Designing a nanobody against ribosomal protein S17

The binder covers a largely hydrophobic surface of strands and adjoining loops on ribosomal protein S17 from Pseudogymnoascus. All structures and binding effects described here are inferred by computation, not observed in experiments.

Target sequence, possibly a single domain: MSAPQSRVINAVVLTAGLMQKTVKVRIGGQKWNKHVRKYFNYPQTVLVHDPRSSLRAGDIIEISSGWRVSKSVRHVVSRIIAPFGEPIEARPSVMTEVERLEERRLKKEAKQLRRAKIGTEEKIEENA

Starting nanobody sequence: QVQLQESGGGLVQAGGSLRLSCAASGNSFRFDIMGWYRQAPGKEREFVAGIFEGFGFYADSVKGRFTISRDNAKNTVYLQMNSLKPEDTAVYYCAALILRGGVTYWGQGTQVTVSS

The two are predicted to dock like this:
């Protein structure tokens, strides 16, 4: 049995540049209202990780679920469907899943090395 | 051939208001996103406001002061600019995007000058 795949969702970038490597997007949705027997728009706003700051307000993008960066950021950009304003060629490239995984791996290794160095320095000071 | 024509720019005192219009012609289809950018002298062009399916979104610097709206029947987008500040002085460009083509269309720009 293959591993579950992240869901790919289309979204519109509402704000970019206010938070470091994070954008706010609007995803579409509809909710049935039994009282009037009609679907109503039920838009949702979510925060999306943009590791190279590739996104601009108004972009139409794909986002992937299942990429947790923090408690409130659980989506990441997978590609730009249609750029608004600045052309694709003028932007940092969207980080691929392979690149994101490698970045995460390298950060974990660097953190482990720093913790090992701190532990060693504390042990030396205690024995001095 | 798609053309975007801005109008409504001009000189206004700080605290004043202006309403920009951008009429699209040369197309029989609707844009997925319409919006506004601006460029002050010596600065990079920056996003001001956009509208998608009736939902407006704004740069933080103009939120609460500017309102974007669209008249689909006239293929026109509007930018109501209230409480104008000298920092809003710029050439304002209309922009429109068709999802299918992945291309942003630009107007020629209209000058907005806010005197102190």
């Amino acid at each position: 049995m293959s591993a579950p795949q992240s869901r790919v969702i289309n979204a519109v970038v509402l704000t970019a540049g206010l938070m470091q490597k994070t954008v706010k997007v609007r995803i579409g949705g509809q909710k049935w209202n039994k009282h009037v027997r009609k679907y109503f728009n039920y838009p949702q706003t979510v925060l999306v990780h943009d590791p190279r700051s590739s996104l601009r307000a108004g972009d139409i993008i794909e986002i992937s679920s299942g990429w947790r960066v923090s408690k409130s950021v659980r989506h990441v950009v997978s590609r730009i469907i249609a750029p608004f304003g600045e052309p694709i060629e003028a932007r940092p490239s969207v980080m691929t899943e392979v690149e994101r995984l490698e970045e995460r791996r390298l950060k974990k290794e660097a953190k482990q090395l720093r913790r090992a160095k701190i532990g060693t320095e504390e042990k030396i000071e205690e024995n001095a | 051939q798609v053309q975007l024509q801005e109008s409504g720019g001009g000189l206004v005192q700080a605290g004043g208001s202006l309403r920009l219009s951008c009429a699209a012609s040369g197309n029989s289809f609707r844009f997925d996103i319409m919006g506004w950018y601006r460029q002050a002298p010596g600065k990079e062009r920056e996003f001001v406001a956009g509208i998608f399916e009736g939902f407006g979104f704004y740069a933080d610097s103009v939120k609460g002061r500017f309102t974007i709206s669209r008249d689909n029947a006239k293929n026109t987008v509007y930018l109501q600019m209230n409480s104008l500040k000298p920092e809003d002085t710029a050439v304002y460009y209309c922009a429109a995007l068709i999802l299918r083509g992945g291309v942003t269309y630009w107007g020629q720009g209209t000058q907005v000058t806010v005197s102190s």

Numbering is sequential along each chain, with no antibody scheme applied. Initially, the binder's Ile33, Tyr37, Phe47, Ala95, Leu97 and Thr104 surround the target's loop residue Phe84, while its CDR2 phenylalanines lie over the strand bearing Val12 and Leu14. Each round mutates the nanobody and is compared with the parent, the best design so far.

What happens when Ala95 to Ser is made in CDR3?

Result: The mutation is predicted to weaken binding greatly, and the parent stays. Ala95 rests against the target's Phe84, whereas the serine variant has no reliable modelled placement. A hydroxyl may be costly to bury beside that ring.

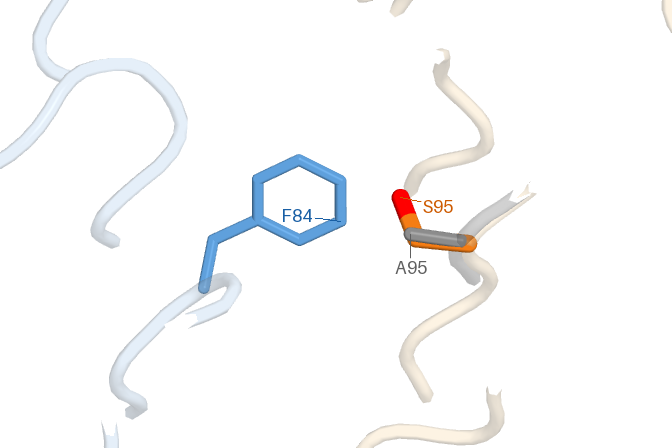
Ala95 to Ser on the parent's pose near target Phe84, with the old side chain gray, the new one orange and target residues blue. Dashes in these pictures mark polar contacts in a single prediction; only those that persist from model to model count as bonds in the text.

How does the design fare with Ile33 to Leu in CDR1 and Gly102 to Arg in CDR3?

Result: It is superior by the score and becomes the parent. Leu33 keeps isoleucine's contacts with target Gly58 and Phe84 but leaves Ile60, which the binder's Phe52 now reaches. Gly102 grazed target Ala82 and Pro83; arginine only grazes Pro83. Hydrophobic repacking may help, but neither mutation can be credited separately.

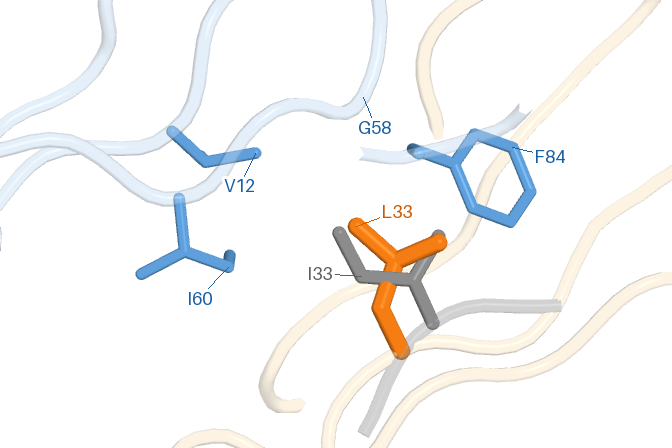
Ile33 to Leu with target Val12, Gly58, Ile60 and Phe84.

What follows from Leu97 to Gln with Thr104 to Ile, both in CDR3?

Result: The pair is predicted to be very damaging and is dropped. In the parent, Leu97 packs against target Ala82 and Phe84, and Thr104 hydrogen-bonds to the backbone of Pro83 and Gly85. No dependable complex emerges for the variant. Glutamine adds polarity to a greasy site and isoleucine removes a hydroxyl; either could be responsible.

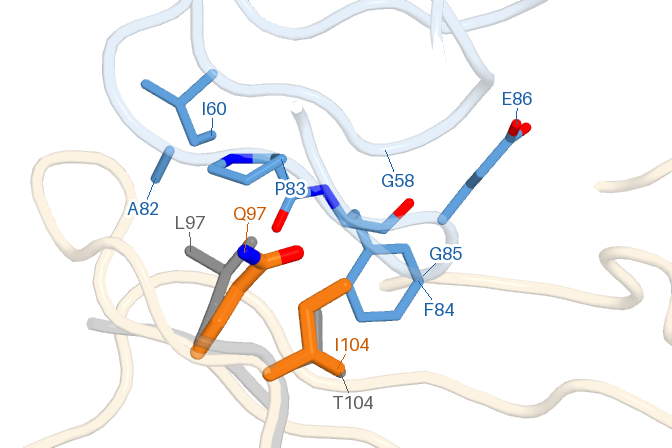
Leu97 to Gln and Thr104 to Ile on the parent's pose, near target Ala82, Pro83, Phe84 and Gly85.

What is the effect of Leu33 to Glu together with Leu99 to Asp in CDR3?

Result: This variant is far inferior by the score, so the parent remains. The leucines cover target Gly58, Phe84 and Ile60, and with acids in their place the binding geometry is uncertain. Stripping water from carboxylates against nonpolar surface is a plausible cost.

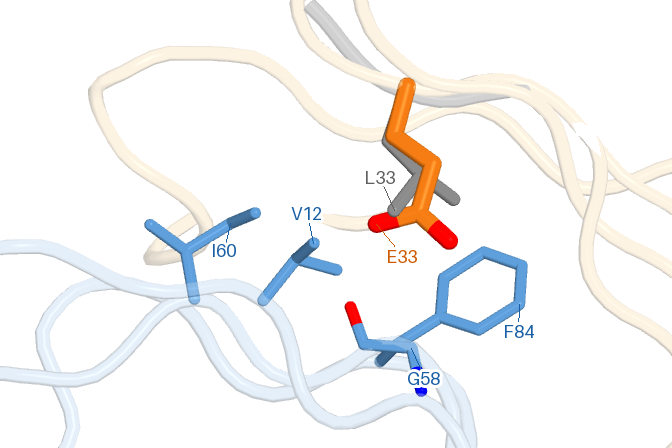
Leu33 to Glu on the parent's pose, near target Gly58, Ile60 and Phe84.

What does Phe55 to Tyr do in CDR2?

Result: It is predicted to weaken binding sharply and is not kept. Both rings contact target Leu14 and Arg26, so local contacts do not explain the loss. Elsewhere, the binder's Leu97 loses target Phe84, and its Arg102 meets Ile81 while nearing the like-charged Arg79. These indirect changes may contribute.

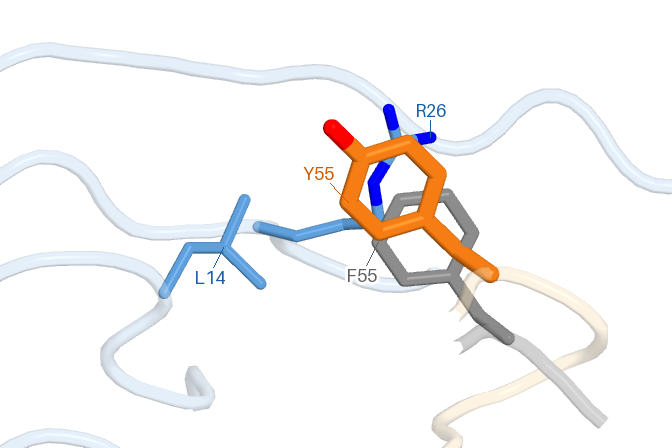
Phe55 to Tyr with target Leu14 and Arg26.

How does Leu33 to Pro combine with Phe55 to Tyr?

Result: The combination is predicted to be severely damaging, leaving the parent in place. Leu33 touches target Gly58 and Phe84, and Phe55 touches Leu14 and Arg26, but the variant cannot be positioned with confidence. Proline might distort the backbone, although Tyr55 alone already fares badly.

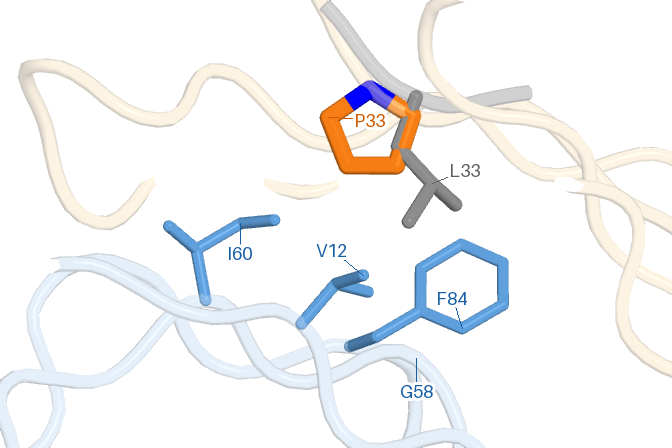
Leu33 to Pro on the parent's pose, near target Gly58, Ile60 and Phe84.

What about Leu33 to Val with Phe55 to Tyr?

Result: By the score this design is much inferior, and it is discarded. Its placement is too uncertain to assign contacts. The shorter valine might not reach target Gly58 and Phe84 as leucine does, but the accompanying tyrosine prevents a separate verdict.

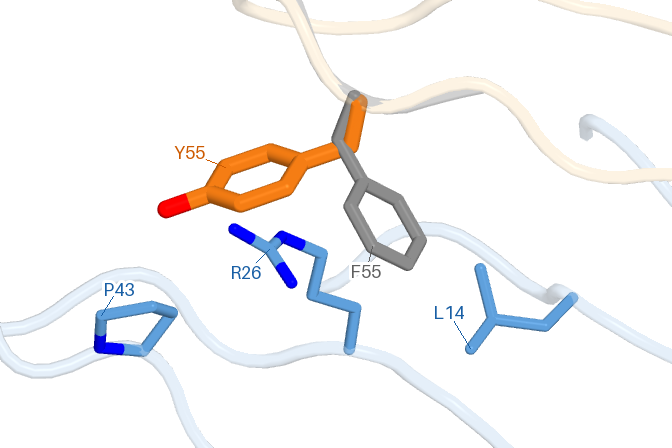
Phe55 to Tyr on the parent's pose, near target Leu14, Arg26 and Pro43.

What comes of Phe57 to Tyr in CDR2 with Leu97 to Glu?

Result: Together they are predicted to weaken binding substantially, and neither is retained. The parent's Phe57 lies on target Val12, Leu14 and Gly58, and its Leu97 on Ala82 and Phe84. The variant yields no trustworthy arrangement, perhaps because both mutations bring polar groups into hydrophobic packing.

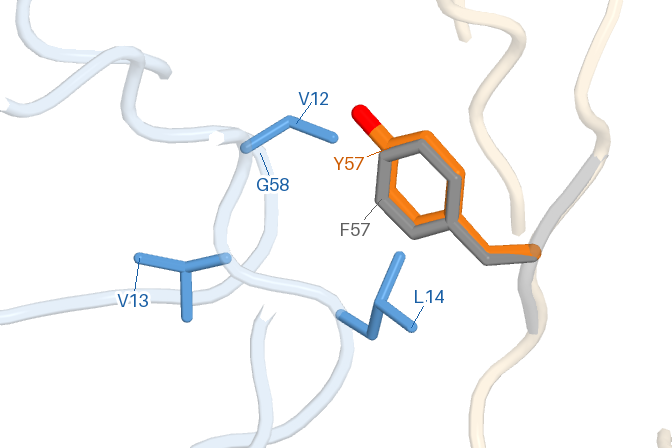
Phe57 to Tyr on the parent's pose, near target Val12, Val13, Leu14 and Gly58.

What happens with Phe52 to Tyr in CDR2?

Result: This mutation is predicted to strengthen binding and is carried forward. Tyrosine preserves phenylalanine's packing against target Val12 and Ile60. The site evidently accommodates the hydroxyl, but no new hydrogen bond to the target appears, and the contacts leave the gain unexplained.

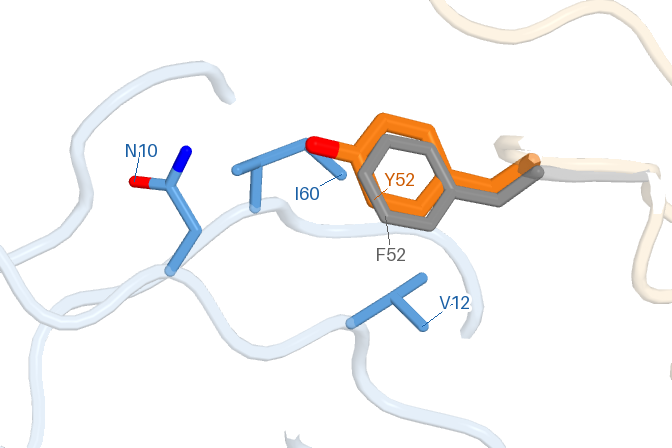
Phe52 to Tyr with target Asn10, Val12 and Ile60.

How do Phe55 to Tyr and Leu99 to Arg perform together?

Result: They are predicted to be tolerated, with about the same score, so the parent stands. Tyr55 keeps the contacts with target Leu14 and Arg26. Where Leu99 packed against Ile60, arginine only brushes Asn10, Ile60, Ile81 and Ala82, while the binder's Leu97 gains Ile60. The cost of Tyr55 thus seems to depend on the surrounding sequence.

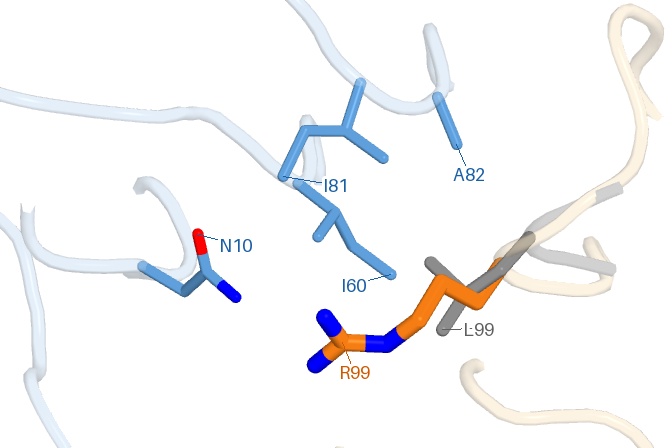
Leu99 to Arg with target Asn10, Ile60, Ile81 and Ala82.

What is the outcome of Tyr52 to Asn with Leu97 to Met?

Result: The variant is far inferior by the score and is set aside. Its orientation is unresolved, whereas the parent's Tyr52 covers target Val12 and Ile60 and its Leu97 meets Ala82 and Phe84. Asparagine gives up the ring, and methionine, though hydrophobic, lacks leucine's branched shape. Either could loosen the fit.

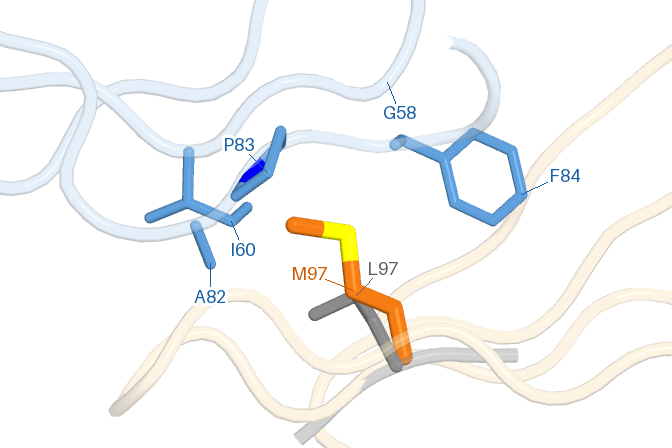
Leu97 to Met on the parent's pose, near target Ile60, Ala82 and Phe84.

What do Phe55 to Trp and Leu99 to Ile do?

Result: The score is essentially level, and the parent is kept. Trp55 holds target Arg26 but loses Leu14; Ile99 keeps Ile60 and adds Ala82. The binder's Arg102 gains hydrogen bonds to the backbone of Ile80 and Ile81, and its Lys63 no longer sits near target Lys24. Gains and losses may cancel.

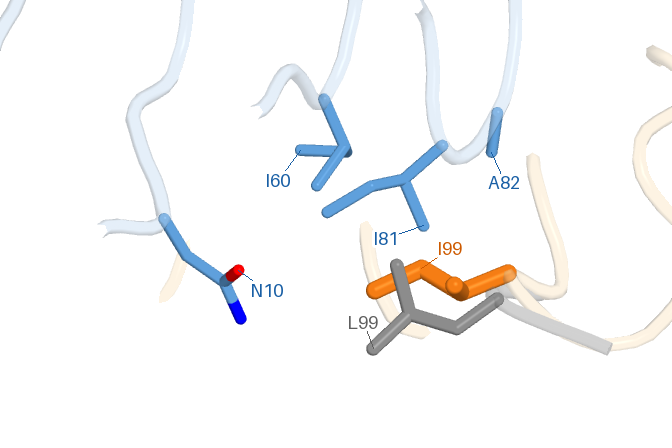
Leu99 to Ile with target Asn10, Ile60, Ile81 and Ala82.

How does the design respond to Leu97 to Gly?

Result: The change is predicted to be highly damaging and is not adopted. Leucine packs against target Ala82 and Phe84, while glycine makes no lasting contact. This single mutation suggests that the side chain fills an important space, though added backbone flexibility could also matter.

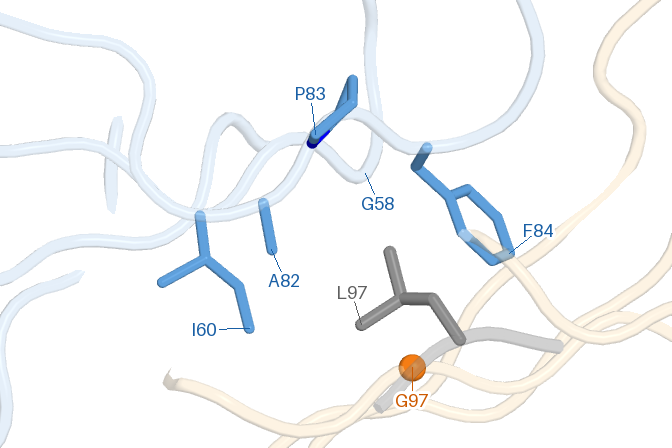
Leu97 to Gly with target Ile60, Ala82 and Phe84.

What happens when Ala95 to Ser accompanies Leu99 to Ile?

Result: The pair is predicted to weaken binding greatly, so the parent continues. Ala95 touches target Phe84 and Leu99 touches Ile60, but no credible complex is modelled after mutation. Serine is the likelier cause, since it scored poorly alone and Ile99 was tolerated alongside Trp55.

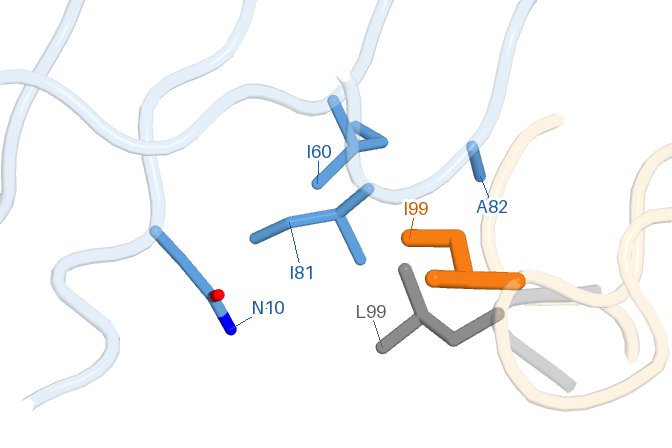
Leu99 to Ile on the parent's pose, near target Ile60, Ile81 and Ala82.

What is the effect of Phe55 to Gly?

Result: This design is far inferior by the score and goes no further. The contacts with target Leu14 and Arg26 vanish, the binder shifts, and its Tyr52 loses Ile60. Separating binder Lys63 from target Lys24 does not compensate. The ring probably helps hold CDR2 in position.

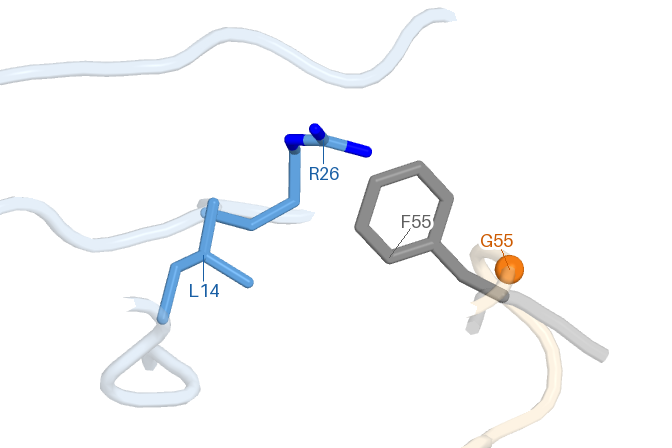
Phe55 to Gly with target Leu14 and Arg26.

How does Leu99 to Arg fare with Gly101 to Tyr in CDR3?

Result: The pair is predicted to be advantageous and becomes the parent. Arg99 extends leucine's contact with target Ile60 to Ile81 and Ala82, plausibly through its long aliphatic stem. Gly101 grazed Ala82, but tyrosine has no persistent target contact. The binder's Leu97 gains Ile60, its Asp60 meets Leu18, and its Arg102 hydrogen-bonds to the Ile81 backbone. CDR3 may be better seated, but the mutations' contributions cannot be separated.

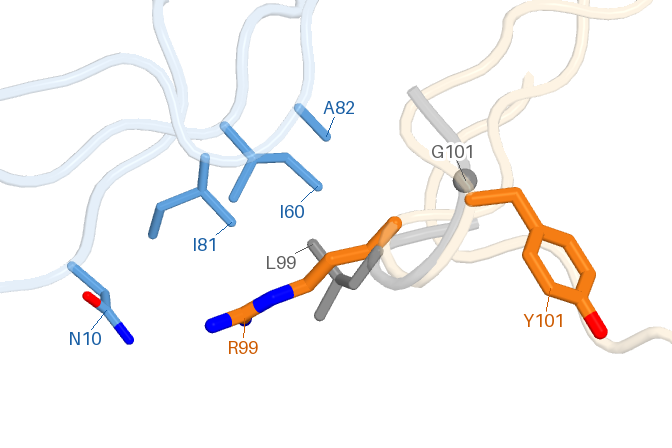
Leu99 to Arg and Gly101 to Tyr with target Asn10, Ile60, Ile81 and Ala82.

The best design overall carries Ile33 to Leu, Phe52 to Tyr, Leu99 to Arg, Gly101 to Tyr and Gly102 to Arg. It is far superior to the start by the score, with a confidently predicted interface.

Final sequence: QVQLQESGGGLVQAGGSLRLSCAASGNSFRFDLMGWYRQAPGKEREFVAGIYEGFGFYADSVKGRFTISRDNAKNTVYLQMNSLKPEDTAVYYCAALIRRYRVTYWGQGTQVTVSS

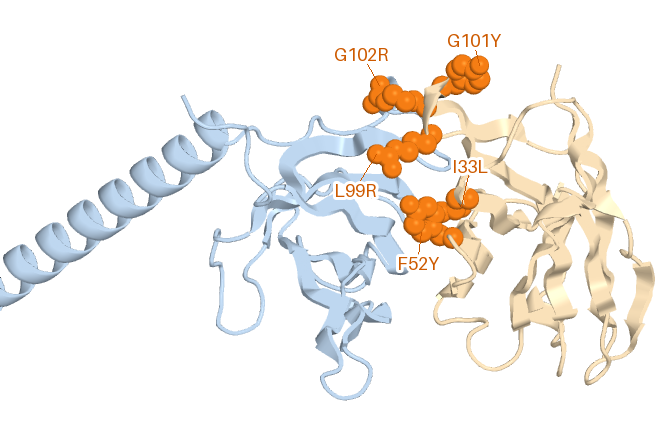
The final complex, with the target pale blue, the binder pale orange and side chains that differ from the start as orange spheres.

The predictions favor a snug, mostly hydrophobic enclosure for the target's Phe84. The binder supplies it with a small nonpolar Ala95, leucines at 33 and 97, and the framework rings of Tyr37 and Phe47, with Trp106 against neighboring Gly85. Across target Val12, Leu14, Arg26, Gly58 and Ile60, they favor aromatic binder residues: tyrosine at 52 and phenylalanine at 55 and 57.

Polar groups appear to suit the exposed target backbone, where the binder's Thr104 bonds to Pro83 and Gly85 and its Arg102 to Ile80 and Ile81. Binder position 99 accepts leucine, isoleucine or arginine, all able to lay carbon atoms against Ile60.

The clearest things to avoid in the binder are serine at 95 and glycine at 55 or 97, while tyrosine at 55 is risky. Acids at 33, 97 or 99 and asparagine at 52 also look unfavorable, though they were tested only alongside other mutations.